User: The target is a copper-binding protein from Sphingomonadales: MKKTLMIATLMAVPLTLSACGKKTEQPAPVATQAMDKQAMDAMAAPAAPKTGSGEGKVVSVNASTGAITIEHGPIQQIDWPAMTMGFTAKPELLKGIAAGDKVAFEIKGSGENYEVTSIRKE

The starting design is a 73-residue minibinder: SEEMRAIMKKIRRMRRLVRKFRAGESRSEIRREAYVLLKELSDLFAKVYNKDNYEAVNRLQFRALALYQRVLQ

The two are predicted to dock like this:
Amino acid sequence: MKKTLMIATLMAVPLTLSACGKKTEQPAPVATQAMDKQAMDAMAAPAAPKTGSGEGKVVSVNASTGAITIEHGPIQQIDWPAMTMGFTAKPELLKGIAAGDKVAFEIKGSGENYEVTSIRKE
Amino acid sequence: SEEMRAIMKKIRRMRRLVRKFRAGESRSEIRREAYVLLKELSDLFAKVYNKDNYEAVNRLQFRALALYQRVLQ
């Protein structure tokens, strides 16, 4: 059968078509696109959230939004150096907190999301 | 804002340090440079808190810190 010569040409081109029964694999890019946010969540959310405690001086606070910026010392439990960082907190935790206050606080989170879970003036 | 552009530039530089660290380049020099970058970023973040989108700035600062921690290994 001299039509076997078509094998050399068709095998080179139809190799992409041998995935024809695997066109369901192409939805993986769509699932991957949807997974971009879930993959970020999975990468940013290891199984165990991290906690830490620190002390610092309040730089600014907006109790209506729950925003607070603290110039804090090291947070050794999670190996954070001394720095100025912004955090979020439940607004009720920020009642009575003002810029210039010295505070002790606790944080909880993972990846790129941390919040203040307790805060008190010292 | 110019502060936000500087922040993004320094985060990109921090990512480059992480790549050099993985490649086995001079790790003590990389750690020292990364610490300087983190301190510069901290100063920039302090300037943009309450000026720009606070939540976006917070995500960037935690990202910068996560990158820094990768060269502490």
């Amino acid at each position: 059968m001299k039509k076997t010569l078509m094998i050399a040409t068709l095998m080179a081109v139809p190799l992409t078509l041998s995935a024809c029964g695997k066109k369901t694999e192409q939805p993986a890019p769509v699932a991957t696109q949807a997974m971009d946010k879930q993959a970020m969540d999975a990468m940013a959310a290891p199984a165990a959230p991290k906690t830490g405690s620190g002390e610092g001086k309040v730089v600014s606070v907006n109790a209506s939004t729950g925003a607070i910026t603290i110039e804090h010392g090291p947070i050794q439990q999670i190996d954070w150096p001394a720095m100025t960082m912004g955090f979020t907190a439940k607004p009720e935790l920020l009642k009575g907190i003002a810029a210039g206050d010295k505070v002790a606080f606790e944080i909880k989170g993972s990846g790129e999301n941390y919040e203040v879970t307790s805060i008190r003036k010292e | 804002s110019e502060e936000m552009r500087a922040i993004m530039k320094k985060i990109r530089r921090m990512r480059r340090l992480v790549r050099k660290f993985r490649a086995g380049e001079s790790r003590s020099e990389i750690r020292r440079e990364a610490y300087v970058l983190l301190k510069e970023l901290s100063d920039l973040f302090a300037k943009v808190y309450n000026k720009d989108n606070y939540e976006a700035v917070n995500r960037l600062q935690f990202r910068a810190l996560a990158l820094y921690q990768r060269v502490l290994q």

How does it sit on the target?

Advisor: The structures and all changes in binding are computed, not measured. The binder has three helices and docks through the second and third. I mark target residues as such, and all others are the binder's.

In helix 2, Leu38 rests on target Pro81, and Ser42 hydrogen-bonds to the backbone of target Thr84. Loop residue Tyr49, with Asn58 and Gln61 of helix 3, bonds to the backbone of target Gly86. Phe62 and Leu65 cover target Trp80 and Met85, while Arg63 forms a salt bridge with target Glu112. This is the first template, the running best on which variants are built.

User: What do Ile30Val, Val71Thr and Leu72Gln do?

Advisor: They leave predicted binding about the same, so the template stays. Position 30 in helix 2 and positions 71 and 72 in helix 3 make no lasting target contact before or after, which may explain the tolerance.

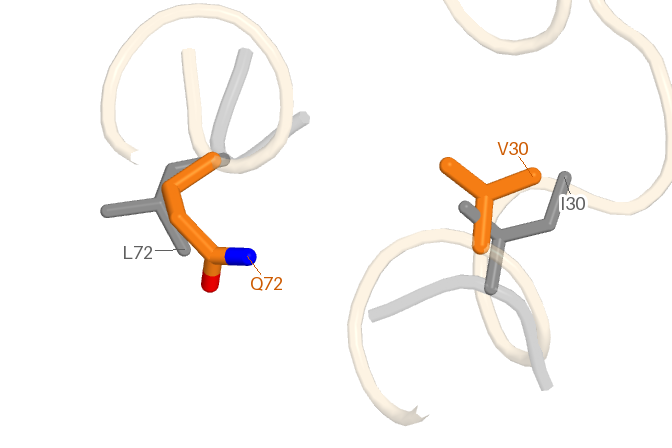
Leu72Gln and Ile30Val, with old side chains gray and new ones orange; target residues, otherwise blue, are too distant to appear. Dashes in these pictures mark polar contacts in a single prediction; only those that persist from model to model count as bonds in the text.

User: And Phe21Tyr with Asp43Pro?

Advisor: The complex is predicted to be about as stable, and neither is kept. Both sites, in helices 1 and 2, stay clear of the target. Proline often strains a helix, but no net cost shows here.

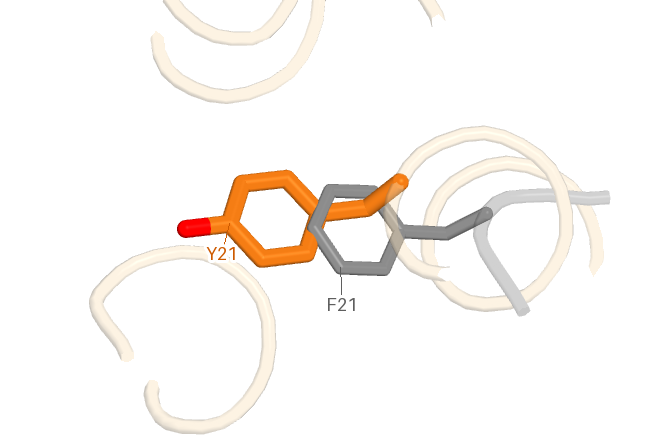
Phe21Tyr, with no target residue near enough to draw.

User: What about Lys39Met alone?

Advisor: Predicted binding hardly changes, and the template stands. In helix 2, lysine grazes target Ala82, while the uncharged methionine only brushes target Pro81, Ala82 and Met83.

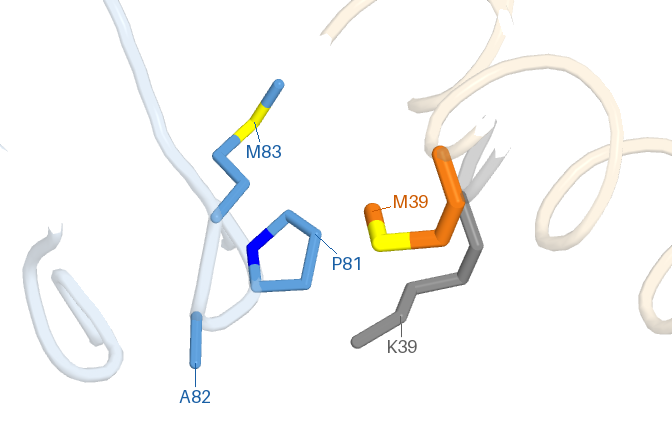
Lys39Met beside target Pro81, Ala82 and Met83.

User: What if Lys39Met comes with Tyr54Phe and Leu65Ala?

Advisor: This variant is predicted to stabilize the complex and becomes the template. Met39 now rests on target Pro81. In helix 3, Phe54 keeps the ring contacts with target Ala67, Gly86 and Phe87 but loses tyrosine's backbone hydrogen bonds. Ala65 retains target Trp80 and gives up target Met83 and Met85.

The smaller alanine may let the helices settle closer, since Tyr35, Leu38 and Leu72 gain contacts with target Pro81, Met83 and Asp79, respectively. Its contribution is not isolated, though.

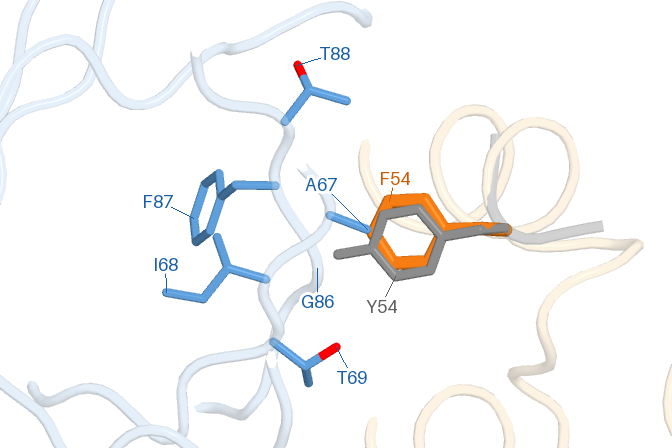
Tyr54Phe near target Ala67, Ile68, Gly86 and Phe87.

User: How do Ser42Thr and Phe62Tyr fare?

Advisor: They are predicted to diminish binding and are dropped. Thr42 touches target Met83 and Thr84 but lacks serine's backbone hydrogen bond. Tyr62 adds bonds to the backbone of target Gly86 and Tyr114. These may not repay the lost bond or the cost of burying a hydroxyl.

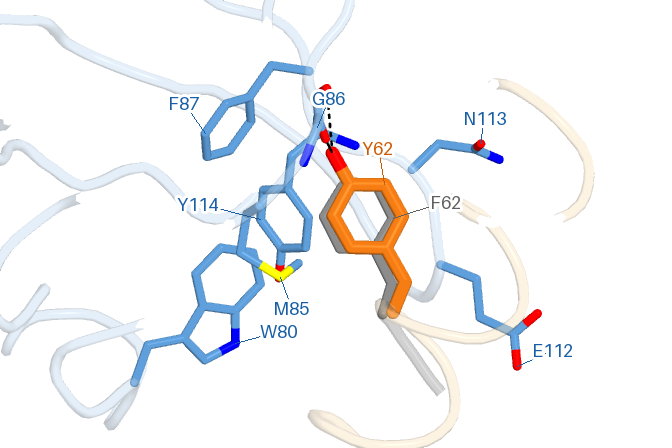
Phe62Tyr among target Trp80, Met85, Gly86 and Tyr114.

User: What follows from Ile11Arg and Phe21Tyr?

Advisor: A boost in binding is predicted, and both enter the template. The binder shifts so that helix 1 meets a target helix: Tyr21 lies against target Met43, Arg15 reaches target Met40, and Arg19 pairs with target Asp36. Tyr49 lets go of target Gly86.

The added surface plausibly explains the gain. Arg11 makes no lasting contact, yet Phe21Tyr appeared earlier in a neutral variant, so neither earns sole credit.

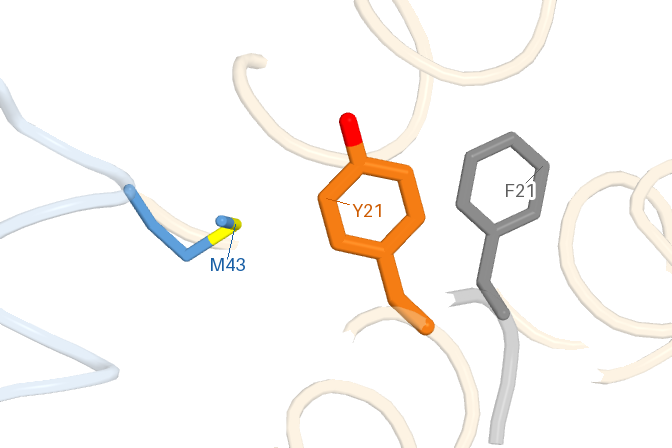
Phe21Tyr beside target Met43, with the old binder laid onto the new pose.

User: And Asn58His with Ala65Gly?

Advisor: The pair is predicted to destabilize the complex greatly and is discarded. Asn58 had touched target Gly86, and Ala65 target Trp80. No reliable pose emerges, but histidine might crowd the target strand, and glycine might loosen helix 3.

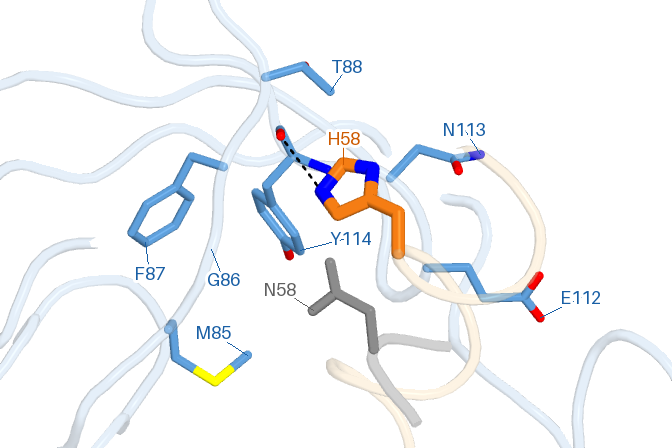
Asn58His near target Met85, Gly86 and Phe87.

User: What about Val18Gly and Tyr49His?

Advisor: Predicted binding stays about level, so the template holds. Gly18 loses valine's contacts with target Ala39 and Met43, and His49 loses tyrosine's with target Val59 and Ser60. The pose shifts and other helix 1 contacts go, perhaps offset by new ones, including a salt bridge from Arg31 to target Asp79.

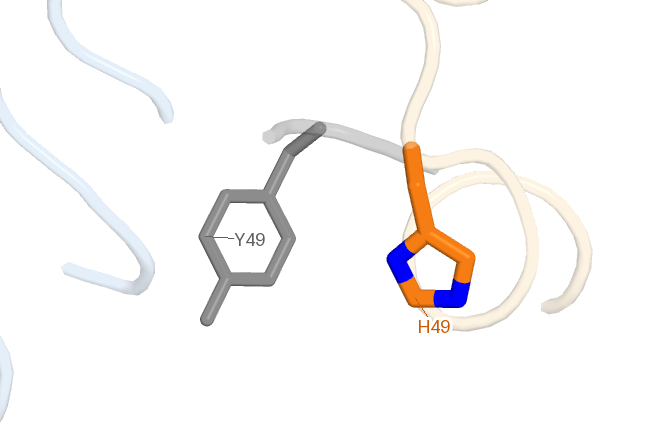
Val18Gly's companion replacement Tyr49His, with the old binder laid onto the new pose and no target residue near enough to draw.

User: How does Asn58Ile with Tyr68Ser compare?

Advisor: It is predicted to diminish binding sharply and is set aside. The docking becomes uncertain. Isoleucine puts a branched, nonpolar group where asparagine met target Gly86, and serine removes the ring that covered target Pro81. Either could be responsible.

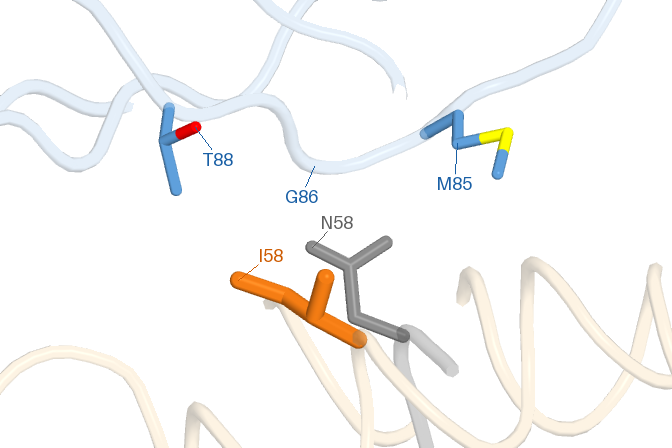
Asn58Ile beside target Met85, Gly86 and Thr88.

User: What do Arg22Ser and Leu67Glu do?

Advisor: They are predicted to destabilize the complex, and the template is retained. Ser22 in helix 1 loses arginine's contact with target Ala39, and Glu67 in helix 3 loses leucine's with target Met43, a sulfur-containing, nonpolar side chain that probably suits a charge poorly. The binder shifts, shedding other helix 1 contacts.

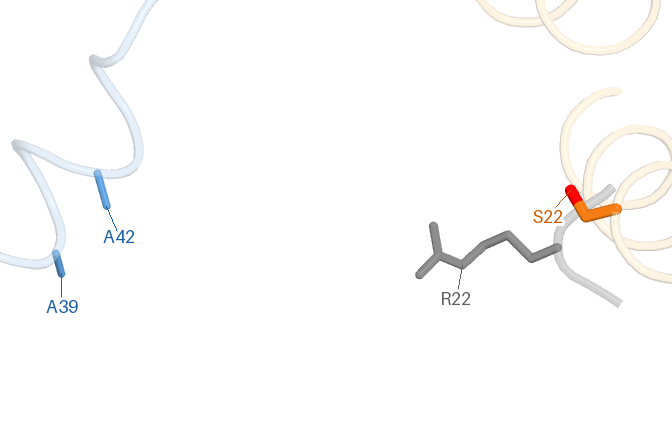
Arg22Ser near target Ala39 and Ala42.

User: And Arg15Ile, Tyr35Trp and Tyr68Asp?

Advisor: Predicted binding is greatly diminished, so none is kept. Isoleucine cannot reproduce Arg15's salt bridge to target Asp36, and both tyrosines had leaned on target Pro81, where a bulkier ring or a carboxylate may fit badly. There is no dependable pose to separate these explanations.

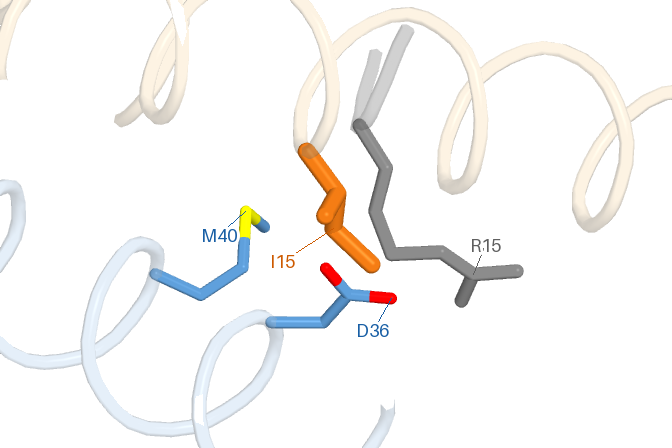
Arg15Ile beside target Asp36 and Met40.

User: What if Leu67Glu is paired with Leu38Val?

Advisor: Strong destabilization is predicted, and the variant is dropped. The shorter Val38 only skims target Pro81 and Met83, which leucine covered. Glu67 again loses target Met43, and helix 1 contacts go as the pose shifts. Weakening both nonpolar patches may explain the size of the loss.

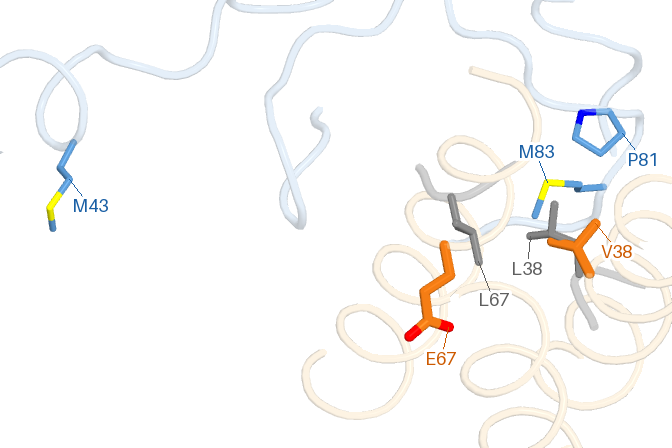
Leu38Val and Leu67Glu with target Met43, Pro81 and Met83.

User: How about Phe62Ala and Leu67Tyr?

Advisor: These are predicted to diminish binding severely and are not adopted. The binder has no clear placement. Alanine cannot fill the space Phe62 occupied among target Trp80, Met85 and Tyr114, and tyrosine may be too bulky beside target Met43.

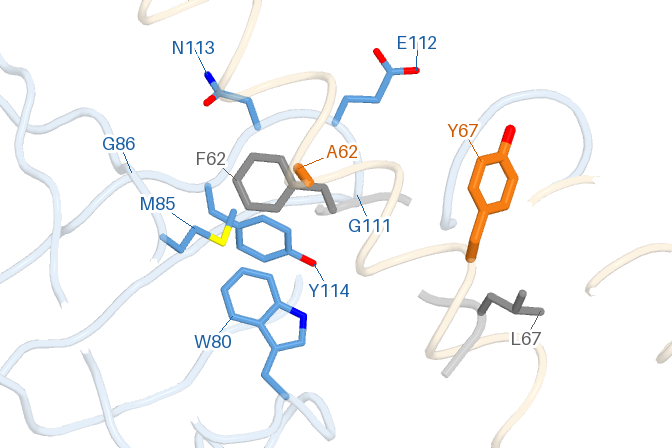
Phe62Ala and Leu67Tyr, with target Trp80, Met85, Glu112 and Tyr114.

User: And Arg22Ala with Arg59Ile?

Advisor: The complex is predicted to be greatly destabilized, leaving the template in place. Ala22 no longer reaches target Ala39, and Ile59 in helix 3 scarcely meets target Glu112, whose negative charge probably suits arginine better. The pose shifts, and helix 1 loses contacts with target Asp36, Met40 and Met43.

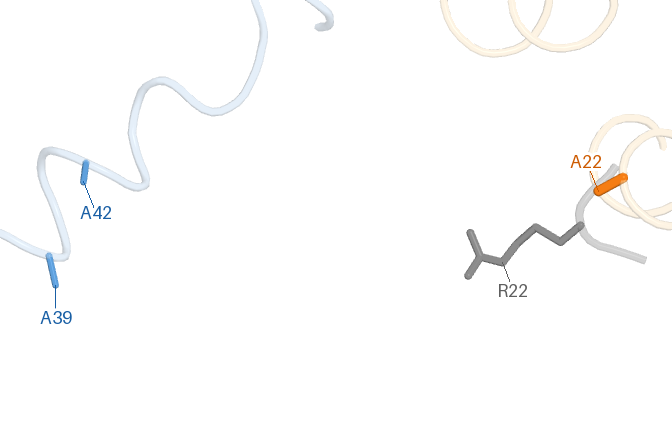
Arg22Ala near target Ala39 and Ala42.

User: What happens with Phe45Tyr and Val71Thr?

Advisor: Together they are predicted to stabilize the complex, and both carry forward. Tyr45 in helix 2 keeps the ring's contacts with target Thr69, Thr84, Met85 and Gly86 and adds a hydrogen bond to target Thr69. Thr71, like valine, stays off the target. A hydroxyl may suit this partly polar surface, though its effect is not isolated.

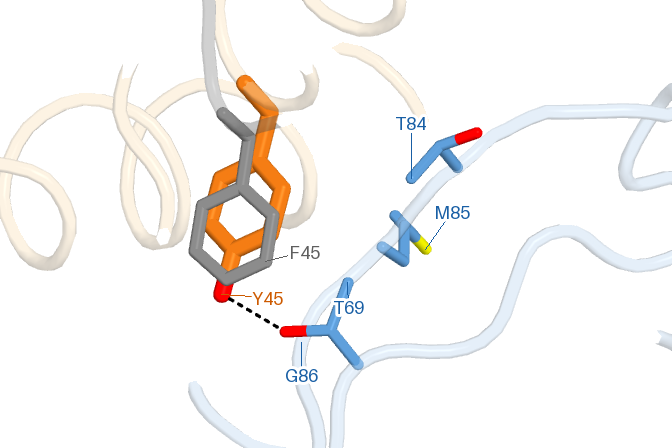
Phe45Tyr against target Thr69, Thr84, Met85 and Gly86.

User: What does Arg63Ala do alone?

Advisor: This replacement is predicted to boost binding and joins the template. Arg63 by now lies against target Met40, which alanine only grazes. Removing a long, charged side chain may let helix 3 seat better, as Tyr68 gains contact with target Pro81 and Gln69 with target Trp80. Tyr45's hydrogen bond disappears, so it seems dispensable.

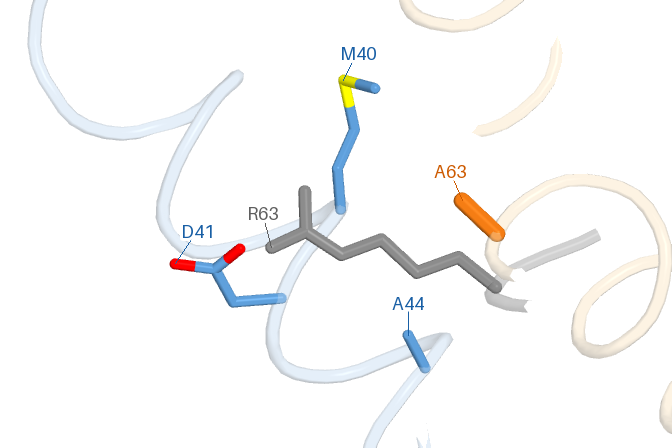
Arg63Ala near target Met40, Asp41 and Ala44.

User: And Tyr45Asn with Leu67Phe?

Advisor: Diminished binding is predicted, so neither stays. Asn45 makes only glancing contact with target Thr69, Thr84 and Met85, which the ring covered. Phe67 hardly meets target Met43 despite being nonpolar, suggesting that shape matters there too.

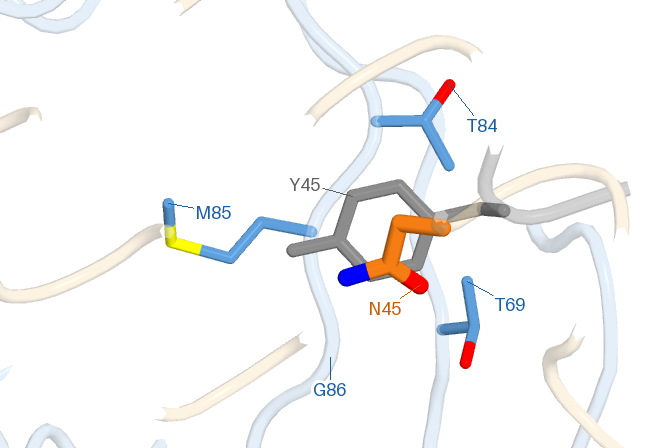
Tyr45Asn beside target Thr69, Thr84, Met85 and Gly86.

User: What about Arg15Gln, Asn58Glu and Tyr68Phe?

Advisor: They are predicted to destabilize the complex severely and are discarded. No trustworthy pose results. Glutamine lacks the charge that paired with target Asp36, and glutamate may not reproduce Asn58's bond to the backbone of target Gly86. Phe68 keeps a ring for target Pro81, but its own effect is unknown.

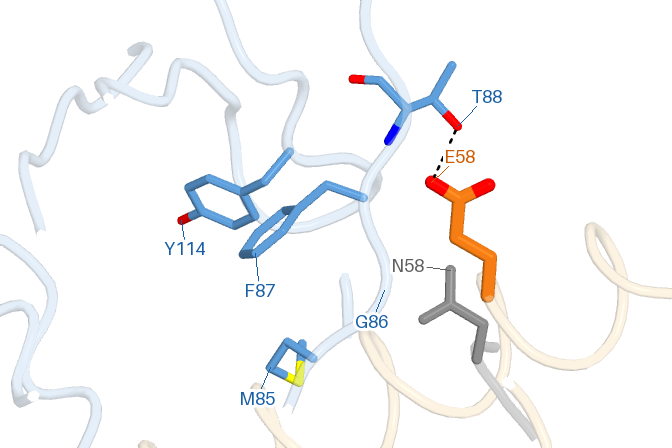
Asn58Glu near target Met85, Gly86 and Tyr114.

User: How do Arg22Lys, Ala65Glu and Leu67Tyr fare?

Advisor: Predicted binding is sharply diminished, and the template stands. The old side chains met target Ala39, Trp80 and Met43, respectively, while the new ones cannot be placed reliably. Glutamate may force a charge against the tryptophan, and tyrosine may crowd the methionine.

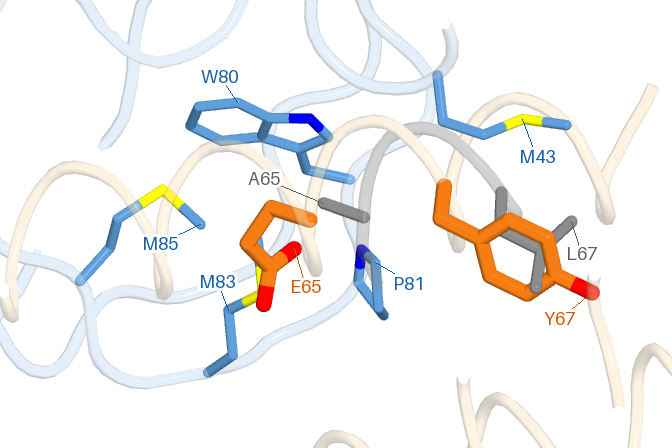
Ala65Glu and Leu67Tyr near target Met43, Trp80 and Met83, with the variant laid onto the template's pose.

User: Which design is best overall?

Advisor: It is the variant that introduces Arg63Ala, which also carries Ile11Arg, Phe21Tyr, Lys39Met, Phe45Tyr, Tyr54Phe, Leu65Ala and Val71Thr. It is predicted to bind far better than the starting design, with a confidently modelled interface.

Its sequence is: SEEMRAIMKKRRRMRRLVRKYRAGESRSEIRREAYVLLMELSDLYAKVYNKDNFEAVNRLQFAAAALYQRTLQ

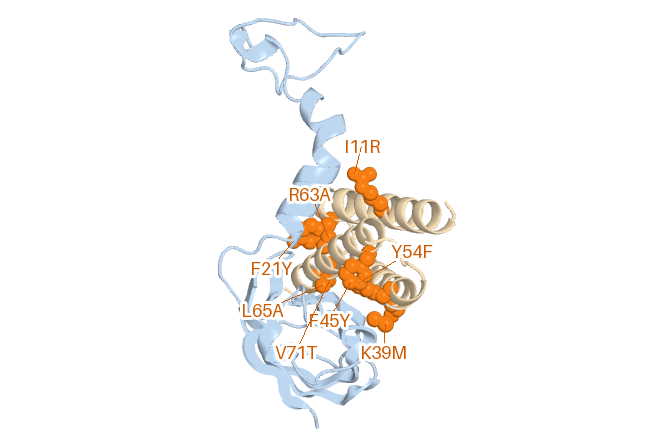
The final complex, with the target pale blue, the binder pale orange and side chains that differ from the start as orange spheres.

User: What does this target want from a binder?

Advisor: The predictions favor nonpolar cover over target Trp80, Pro81, Met83 and Met85, using aromatic rings at binder positions 35, 45, 62 and 68, leucine at 38, methionine at 39 and a small alanine at 65. Alongside these, neutral polar Ser42, Gln61 and Asn58 hydrogen-bond to the backbone of target Thr84 and Gly86.

They also favor engaging the target's helix, with Arg15 pairing with target Asp36, Arg22 against target Ala39, and Tyr21 and Leu67 around target Met43. Near target Met40, alanine beats arginine at 63, the only gain traced to a single replacement.

Variants that replace Asn58 or Leu67, shrink Leu38, remove the rings at 45, 62 or 68, give up Arg15 or Arg22, or put glycine or glutamate at 65 are all disfavored. Each of those changes comes with others, so the warnings apply most firmly to the combinations.